# Side-chain substitutions in a minibinder against the HigB toxin

The target was a bacterial HigB family toxin of a type II toxin-antitoxin system.

Target sequence: MHRATGRFRRQYEELPEDGRALADKSFGPLKNNPQHPSLQPKRVGVFWSARVGLGHRALAIQDGDDYTWVWIGTHDEYKRMIRRR

Starting minibinder: QDPYSEQLTFRVTSKNGKKYILIIGISKNGEPPTLLATFYEDGESVSTLAAIVSEDGLPLFPVLKDTLSEEEKEFLLKEQIKKFKKIAEKLQ

Modelled complex:
Amino acid sequence: MHRATGRFRRQYEELPEDGRALADKSFGPLKNNPQHPSLQPKRVGVFWSARVGLGHRALAIQDGDDYTWVWIGTHDEYKRMIRRR
Amino acid sequence: QDPYSEQLTFRVTSKNGKKYILIIGISKNGEPPTLLATFYEDGESVSTLAAIVSEDGLPLFPVLKDTLSEEEKEFLLKEQIKKFKKIAEKLQ
Repeated sequence: MHRATGRFRRQYEELPEDGRALADKSFGPLKNNPQHPSLQPKRVGVFWSARVGLGHRALAIQDGDDYTWVWIGTHDEYKRMIRRR
Repeated sequence: QDPYSEQLTFRVTSKNGKKYILIIGISKNGEPPTLLATFYEDGESVSTLAAIVSEDGLPLFPVLKDTLSEEEKEFLLKEQIKKFKKIAEKLQ
């Protein structure tokens, strides 16, 4: 099962219209198989990271078969957030 | 399967006197370190937050719907995260 937090939904709605349209196309494979290769899935500690659209990534927490999406942002925002010292 | 490197358990009390069990799972399998914090009331999960421990701070991500106010979560989690940071510094 896939769920989204209020923060994620707001961030998703704040995407530029063309970016949101591309993210919508990514969302189908993400819901069906979050490890689908086209999503470029990657584990970052307790998070799963997936590509959404052309220039964004999203973070989720997995609990069994359930995924809760908690953040979406640009590739640059993502890299800054996970940067090592 | 359990992604956590360490797990810490705390008993915490809110300003209103409500008691919670706080369990923090810590993952250091990649960089940066990350954690998942879950508050339990009477054995039931009532709030879950995820965090990334980075050079620029500690971004928090509410994960599950919960009954705790944002103010109460910040109060309870902020104090325990301070203790976690001190412990992590001593372990390095």

All structures and effects on binding described here came from computed models of the complex, and none was measured.

1. D2P+P62N made the modelled interaction far stronger. The starting design had no reliably placed binding mode, whereas this candidate docked with its loop residue P2 against target R43, while N62, on binder strand 5, only grazed target T5 and V70. Adding a loop proline or removing a strand proline could each have helped, but their effects were not separated. The pair became the parent sequence.

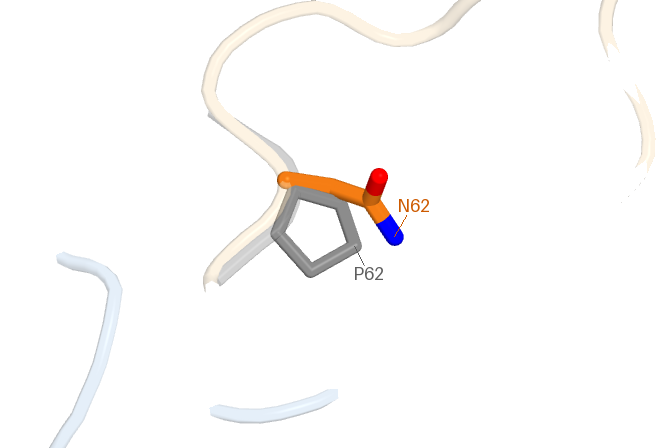
The P62N site, with no target residue near enough to draw; close-ups show the old side chain in gray, the new one in orange and target residues in blue. These views use one predicted model apiece and draw its polar contacts as dashes; the text counts only contacts that most of the models share.

2. With T34M, predicted affinity was far lower. On binder strand 3, T34 had rested against target G45, V46 and F47 and hydrogen-bonded to the V46 backbone; with methionine, the complex could not be modelled confidently. A short, polar side chain probably suits such a close approach to the target's main chain.

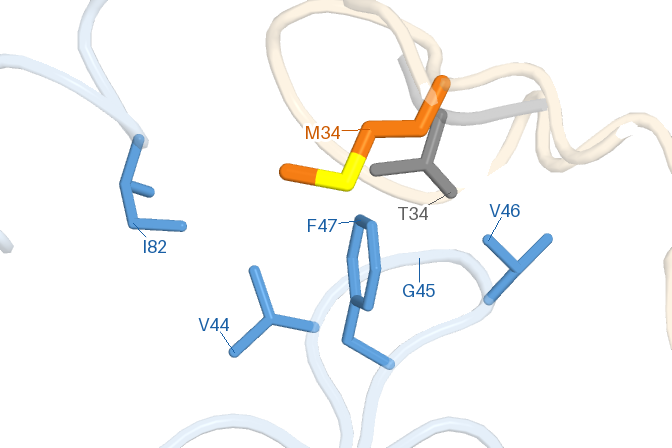
T34M beside target V44, G45, V46, F47 and I82.

3. T34W ranked far worse and left no dependable docking arrangement. Like methionine, tryptophan is larger than threonine and lacks its hydroxyl, so either crowding or loss of the bond to target V46 could account for both results. The binder kept T34.

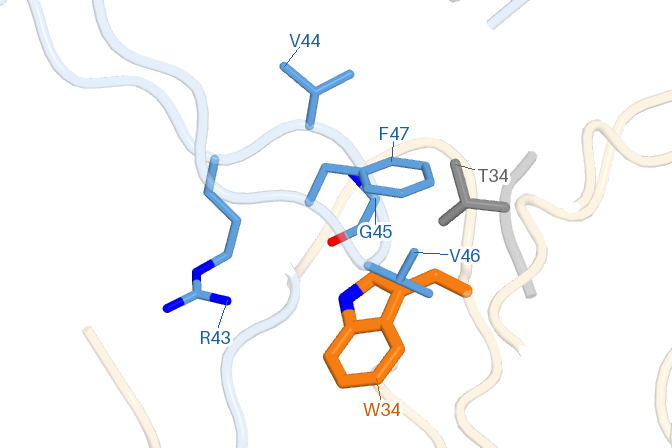
T34W with the target stretch from R43 to F47.

4. Q1T left computed binding about the same. The binder's terminal glutamine had hydrogen-bonded to the backbone of target Q62, whereas threonine just brushed target R43 and Q62. That bond apparently contributed little, as is common at a chain end, and the substitution was not kept.

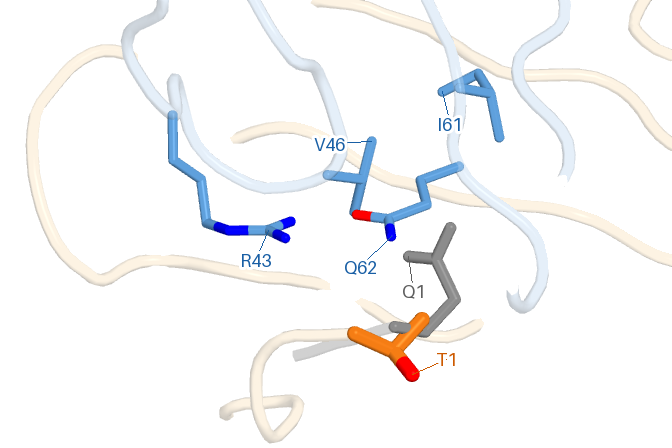
Q1T near target R43, V46, I61 and Q62.

5. P32S+D56T was predicted to weaken binding greatly, and the binder's placement became uncertain. In the parent sequence, both residues lay in loops, P32 against target I82 and R84, and D56 in a salt bridge with target R83. The candidate gave up a rigid nonpolar ring and a negative charge together, so neither can be blamed alone.

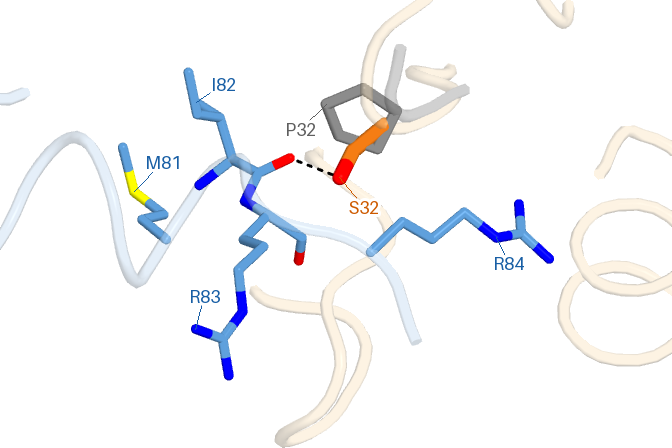
The P32S site with target M81, I82, R83 and R84.

6. After A51Q, computed binding went down sharply. A51, on binder strand 4, had made only glancing contact with target F47, yet the glutamine candidate had no convincing docked model. So slight a contact does not explain the drop, though the longer polar side chain may have disturbed the binder's own packing.

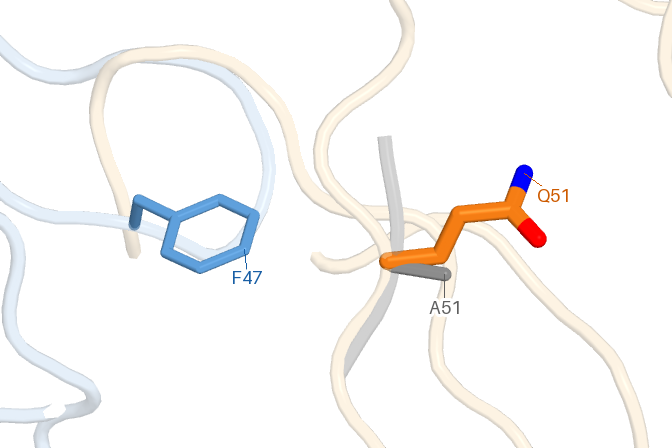
A51Q superimposed on the parent sequence's pose, with target F47.

7. L36F+A50I made the modelled interaction much weaker, with no well-defined complex. L36 on binder strand 3 had contacted target V46 and I61, and A50 on strand 4 had sat against target F47 and I61. Both substitutions added bulk over this hydrophobic patch, which suggests limited room, although either one might have been responsible.

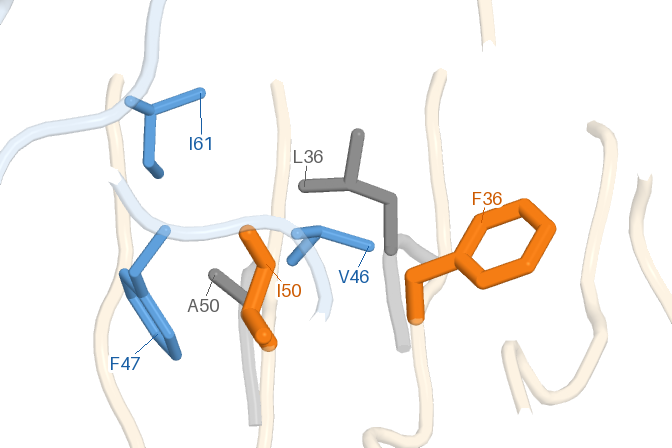
L36F+A50I with target V46, F47 and I61.

8. For S27Q, predicted affinity was higher, and the substitution was carried forward. Serine and glutamine at this position on binder strand 2 both lay against target G45. The longer side chain may have covered the glycine-containing loop more fully, but no new partner appeared to explain the gain.

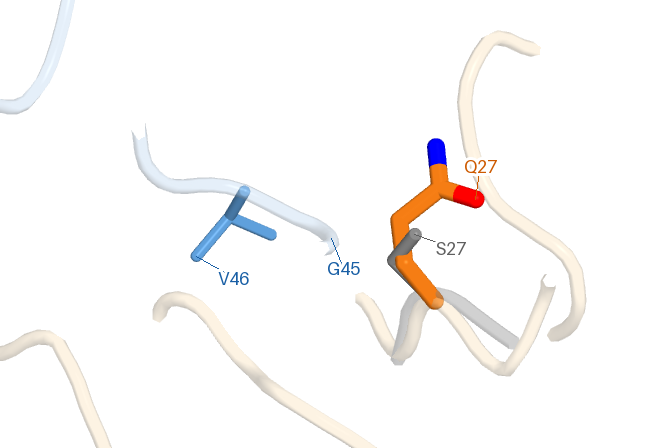
S27Q next to target G45 and V46.

9. S47A ranked better and joined the parent sequence. Neither residue at this site on binder strand 4 touched the target consistently. Elsewhere, binder E55 gained packing and a main-chain hydrogen bond with target R83, while binder L36 lost contact with target I61. The benefit was presumably indirect, perhaps from a small shift in how the sheet sat.

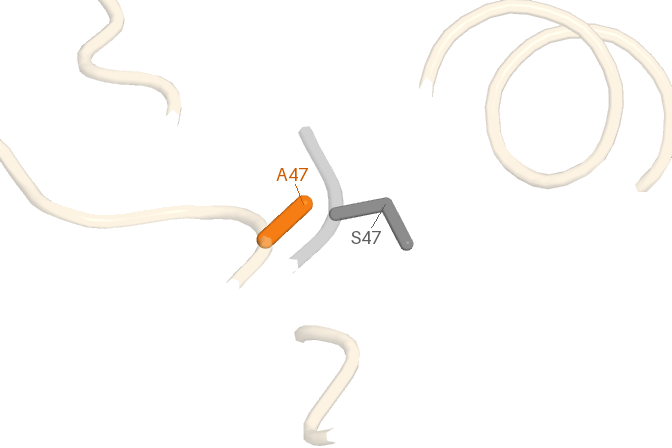
The S47A site, with no target residue close enough to be shown.

10. L35F made no appreciable difference to predicted affinity. Leucine and phenylalanine alike, on binder strand 3, only skimmed target V46, so the ring seems to have found little extra surface to cover. Binder L36 regained its contact with target I61 without evident benefit, and the parent sequence stayed as it was.

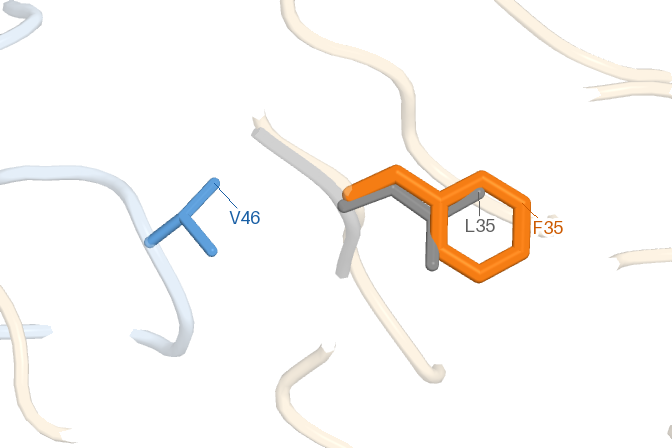
L35F alongside target V46.

11. P59Y was predicted to strengthen binding and was retained. Both residues, on binder strand 5, packed against target M81. Aromatic rings pair well with methionine, and replacing proline also restores a backbone NH to the strand; either could underlie the improvement.

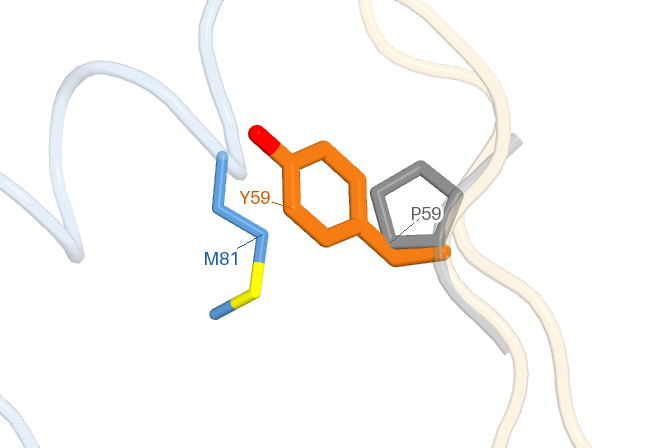
P59Y with target M81.

12. D56N ranked about level with the parent sequence and was not adopted. By this stage, binder D56 had only a marginal contact with target R80. Asparagine packed against that arginine and hydrogen-bonded to its backbone, so neither the added contacts nor the lost charge appeared to matter much on balance.

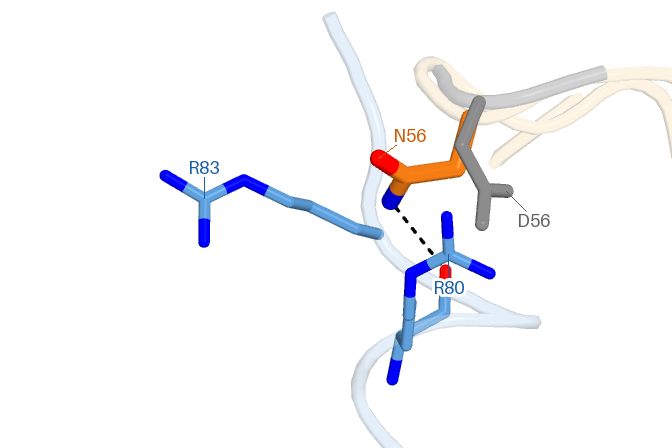
D56N near target R80 and R83.

13. With I52Y, computed binding went far down. I52, on binder strand 4, had lain against target F47 and M81. Tyrosine kept both and also reached target V44, L59 and I82, while binder Y4 and T48 picked up target V46 and I61, respectively. However, binder S54 lost its hydrogen bonds to the backbone of target R80 and M81, and binder E55 lost its main-chain bond to target R83. The larger ring probably displaced the end of the strand, at a cost that extra packing did not repay.

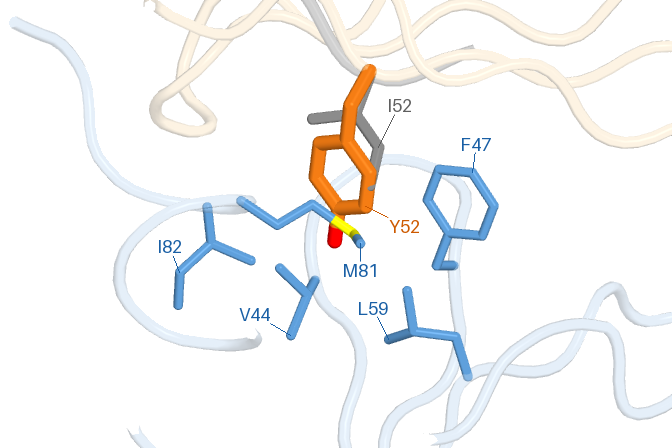
I52Y among target V44, F47, L59, M81 and I82.

14. D56W gave a much weaker modelled interaction and no trustworthy placement of the binder. The aspartate's faint contact with target R80 does not account for this. Since the similarly sized asparagine was tolerated, this binder loop may need a compact residue that turns easily.

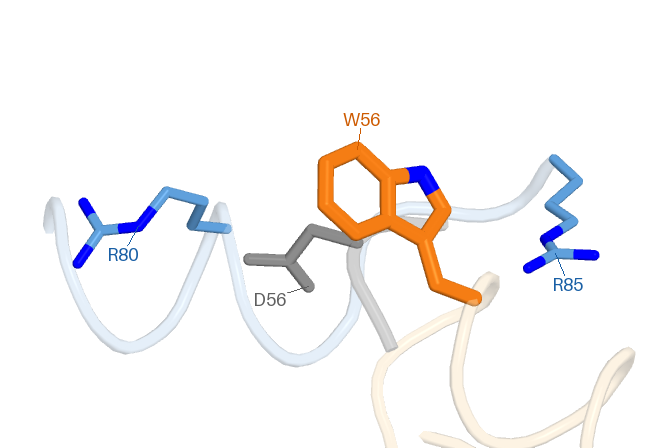
D56W overlaid on the parent sequence's pose, with target R80 and R85.

15. F61R lowered predicted affinity steeply. From binder strand 5, F61 had nestled against target R7, F47, V70 and W71, and with arginine the docking became unreliable. The likely cause was a positive charge introduced into a largely nonpolar site, next to an arginine of the target.

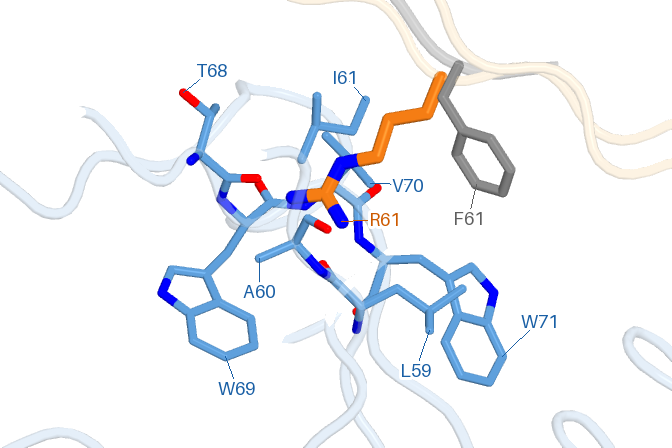
F61R placed on the parent sequence's pose, with target L59, A60, I61, T68, W69, V70 and W71.

16. E55Q left the modelled interaction essentially unchanged and was not carried forward. In the binder loop, glutamine still packed against target R83 and R85, but lacked the glutamate's salt bridge and main-chain hydrogen bond to R83. Those bonds therefore looked dispensable, which makes the bonds of binder S54 the more plausible loss behind the I52Y result.

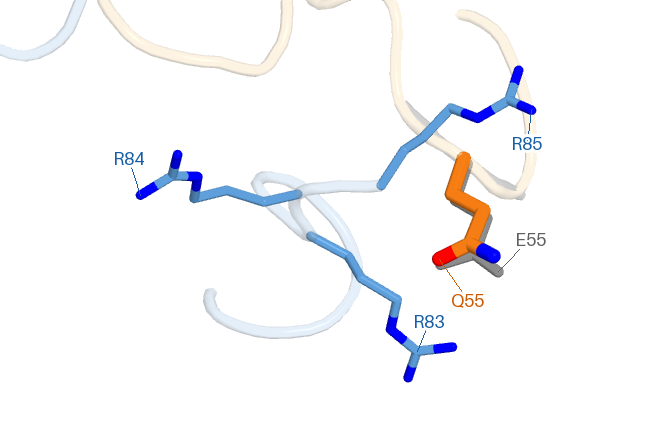
E55Q beside target R83, R84 and R85.

17. P2S+F61E ranked far worse, yielding no credible bound arrangement. It removed both the binder proline that met target R43 and the ring that met target R7, F47, V70 and W71. The outcome fits the idea that binder position 61 disfavors charge of either sign, but P2S may also have contributed.

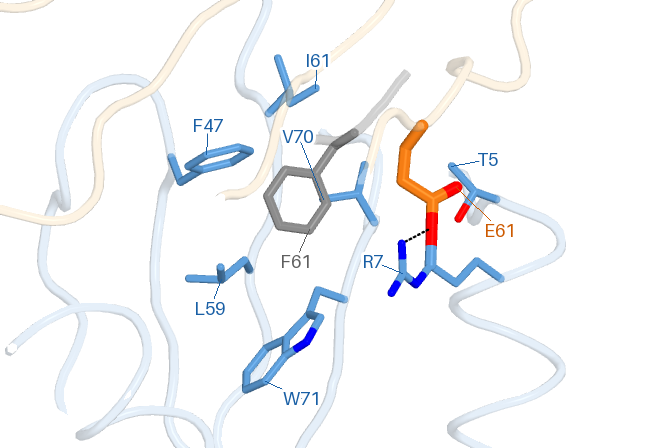
The F61E site with target T5, R7, F47, L59, I61, V70 and W71.

18. I52P was predicted to weaken binding severely. Proline kept the contact with target F47 but no longer reached target M81, which binder F61 now touched. Binder P2 left target R43, and binder S54 again lost its bonds to the backbone of target R80 and M81. Proline probably distorted strand 4; taken with I52Y, this suggests that isoleucine both fitted the site and held S54 in position.

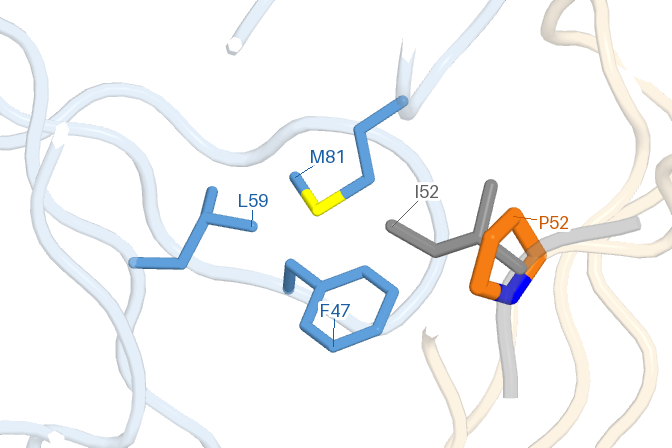
I52P with target F47, L59 and M81.

The best design overall was candidate 11, carrying D2P+S27Q+S47A+P59Y+P62N. It ranked far better than the starting design, and its interface was predicted with confidence.

Final sequence: QPPYSEQLTFRVTSKNGKKYILIIGIQKNGEPPTLLATFYEDGESVATLAAIVSEDGLYLFNVLKDTLSEEEKEFLLKEQIKKFKKIAEKLQ

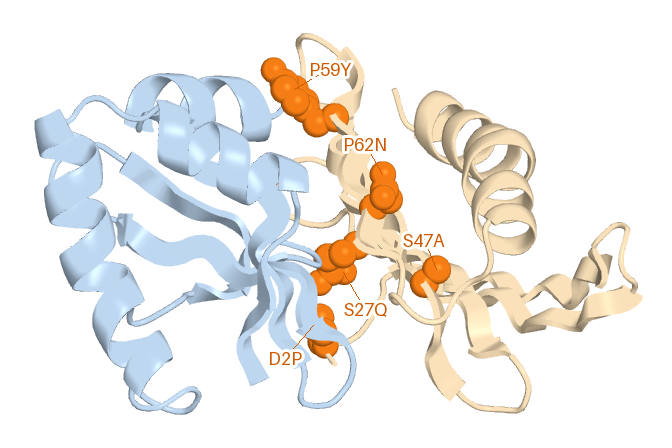
The whole final complex, with the target in pale blue, the binder in pale orange and the side chains that differ from the start as orange spheres.

Against this target, the predictions favor a binder sheet that fits closely over the nonpolar surface around target V46, F47, I61, V70, W71 and M81. The clearest preferences on the binder are for a small hydroxyl-bearing residue at T34, bonded to the target V46 backbone; a branched aliphatic residue at I52, against target F47 and M81; and an uncharged aromatic ring at F61. The hydrogen bonds from binder S54 to the backbone of target R80 and M81 also look worth preserving, although S54 itself was never varied.

Around that core, the models favor binder Q27 by target G45, binder Y59 on target M81, and alanine at binder position 47, along with the binder's P2 and N62, which were introduced together. Acid-to-amide substitutions at binder positions 55 and 56 were each tolerated. The predictions argue against larger side chains at binder positions 34, 51, 52 and 56, enlarging 36 and 50 together, combining P32S with D56T, proline at 52 and charge at 61. Extra contacts alone did not raise predicted affinity, and keeping the sheet properly seated appeared to matter more.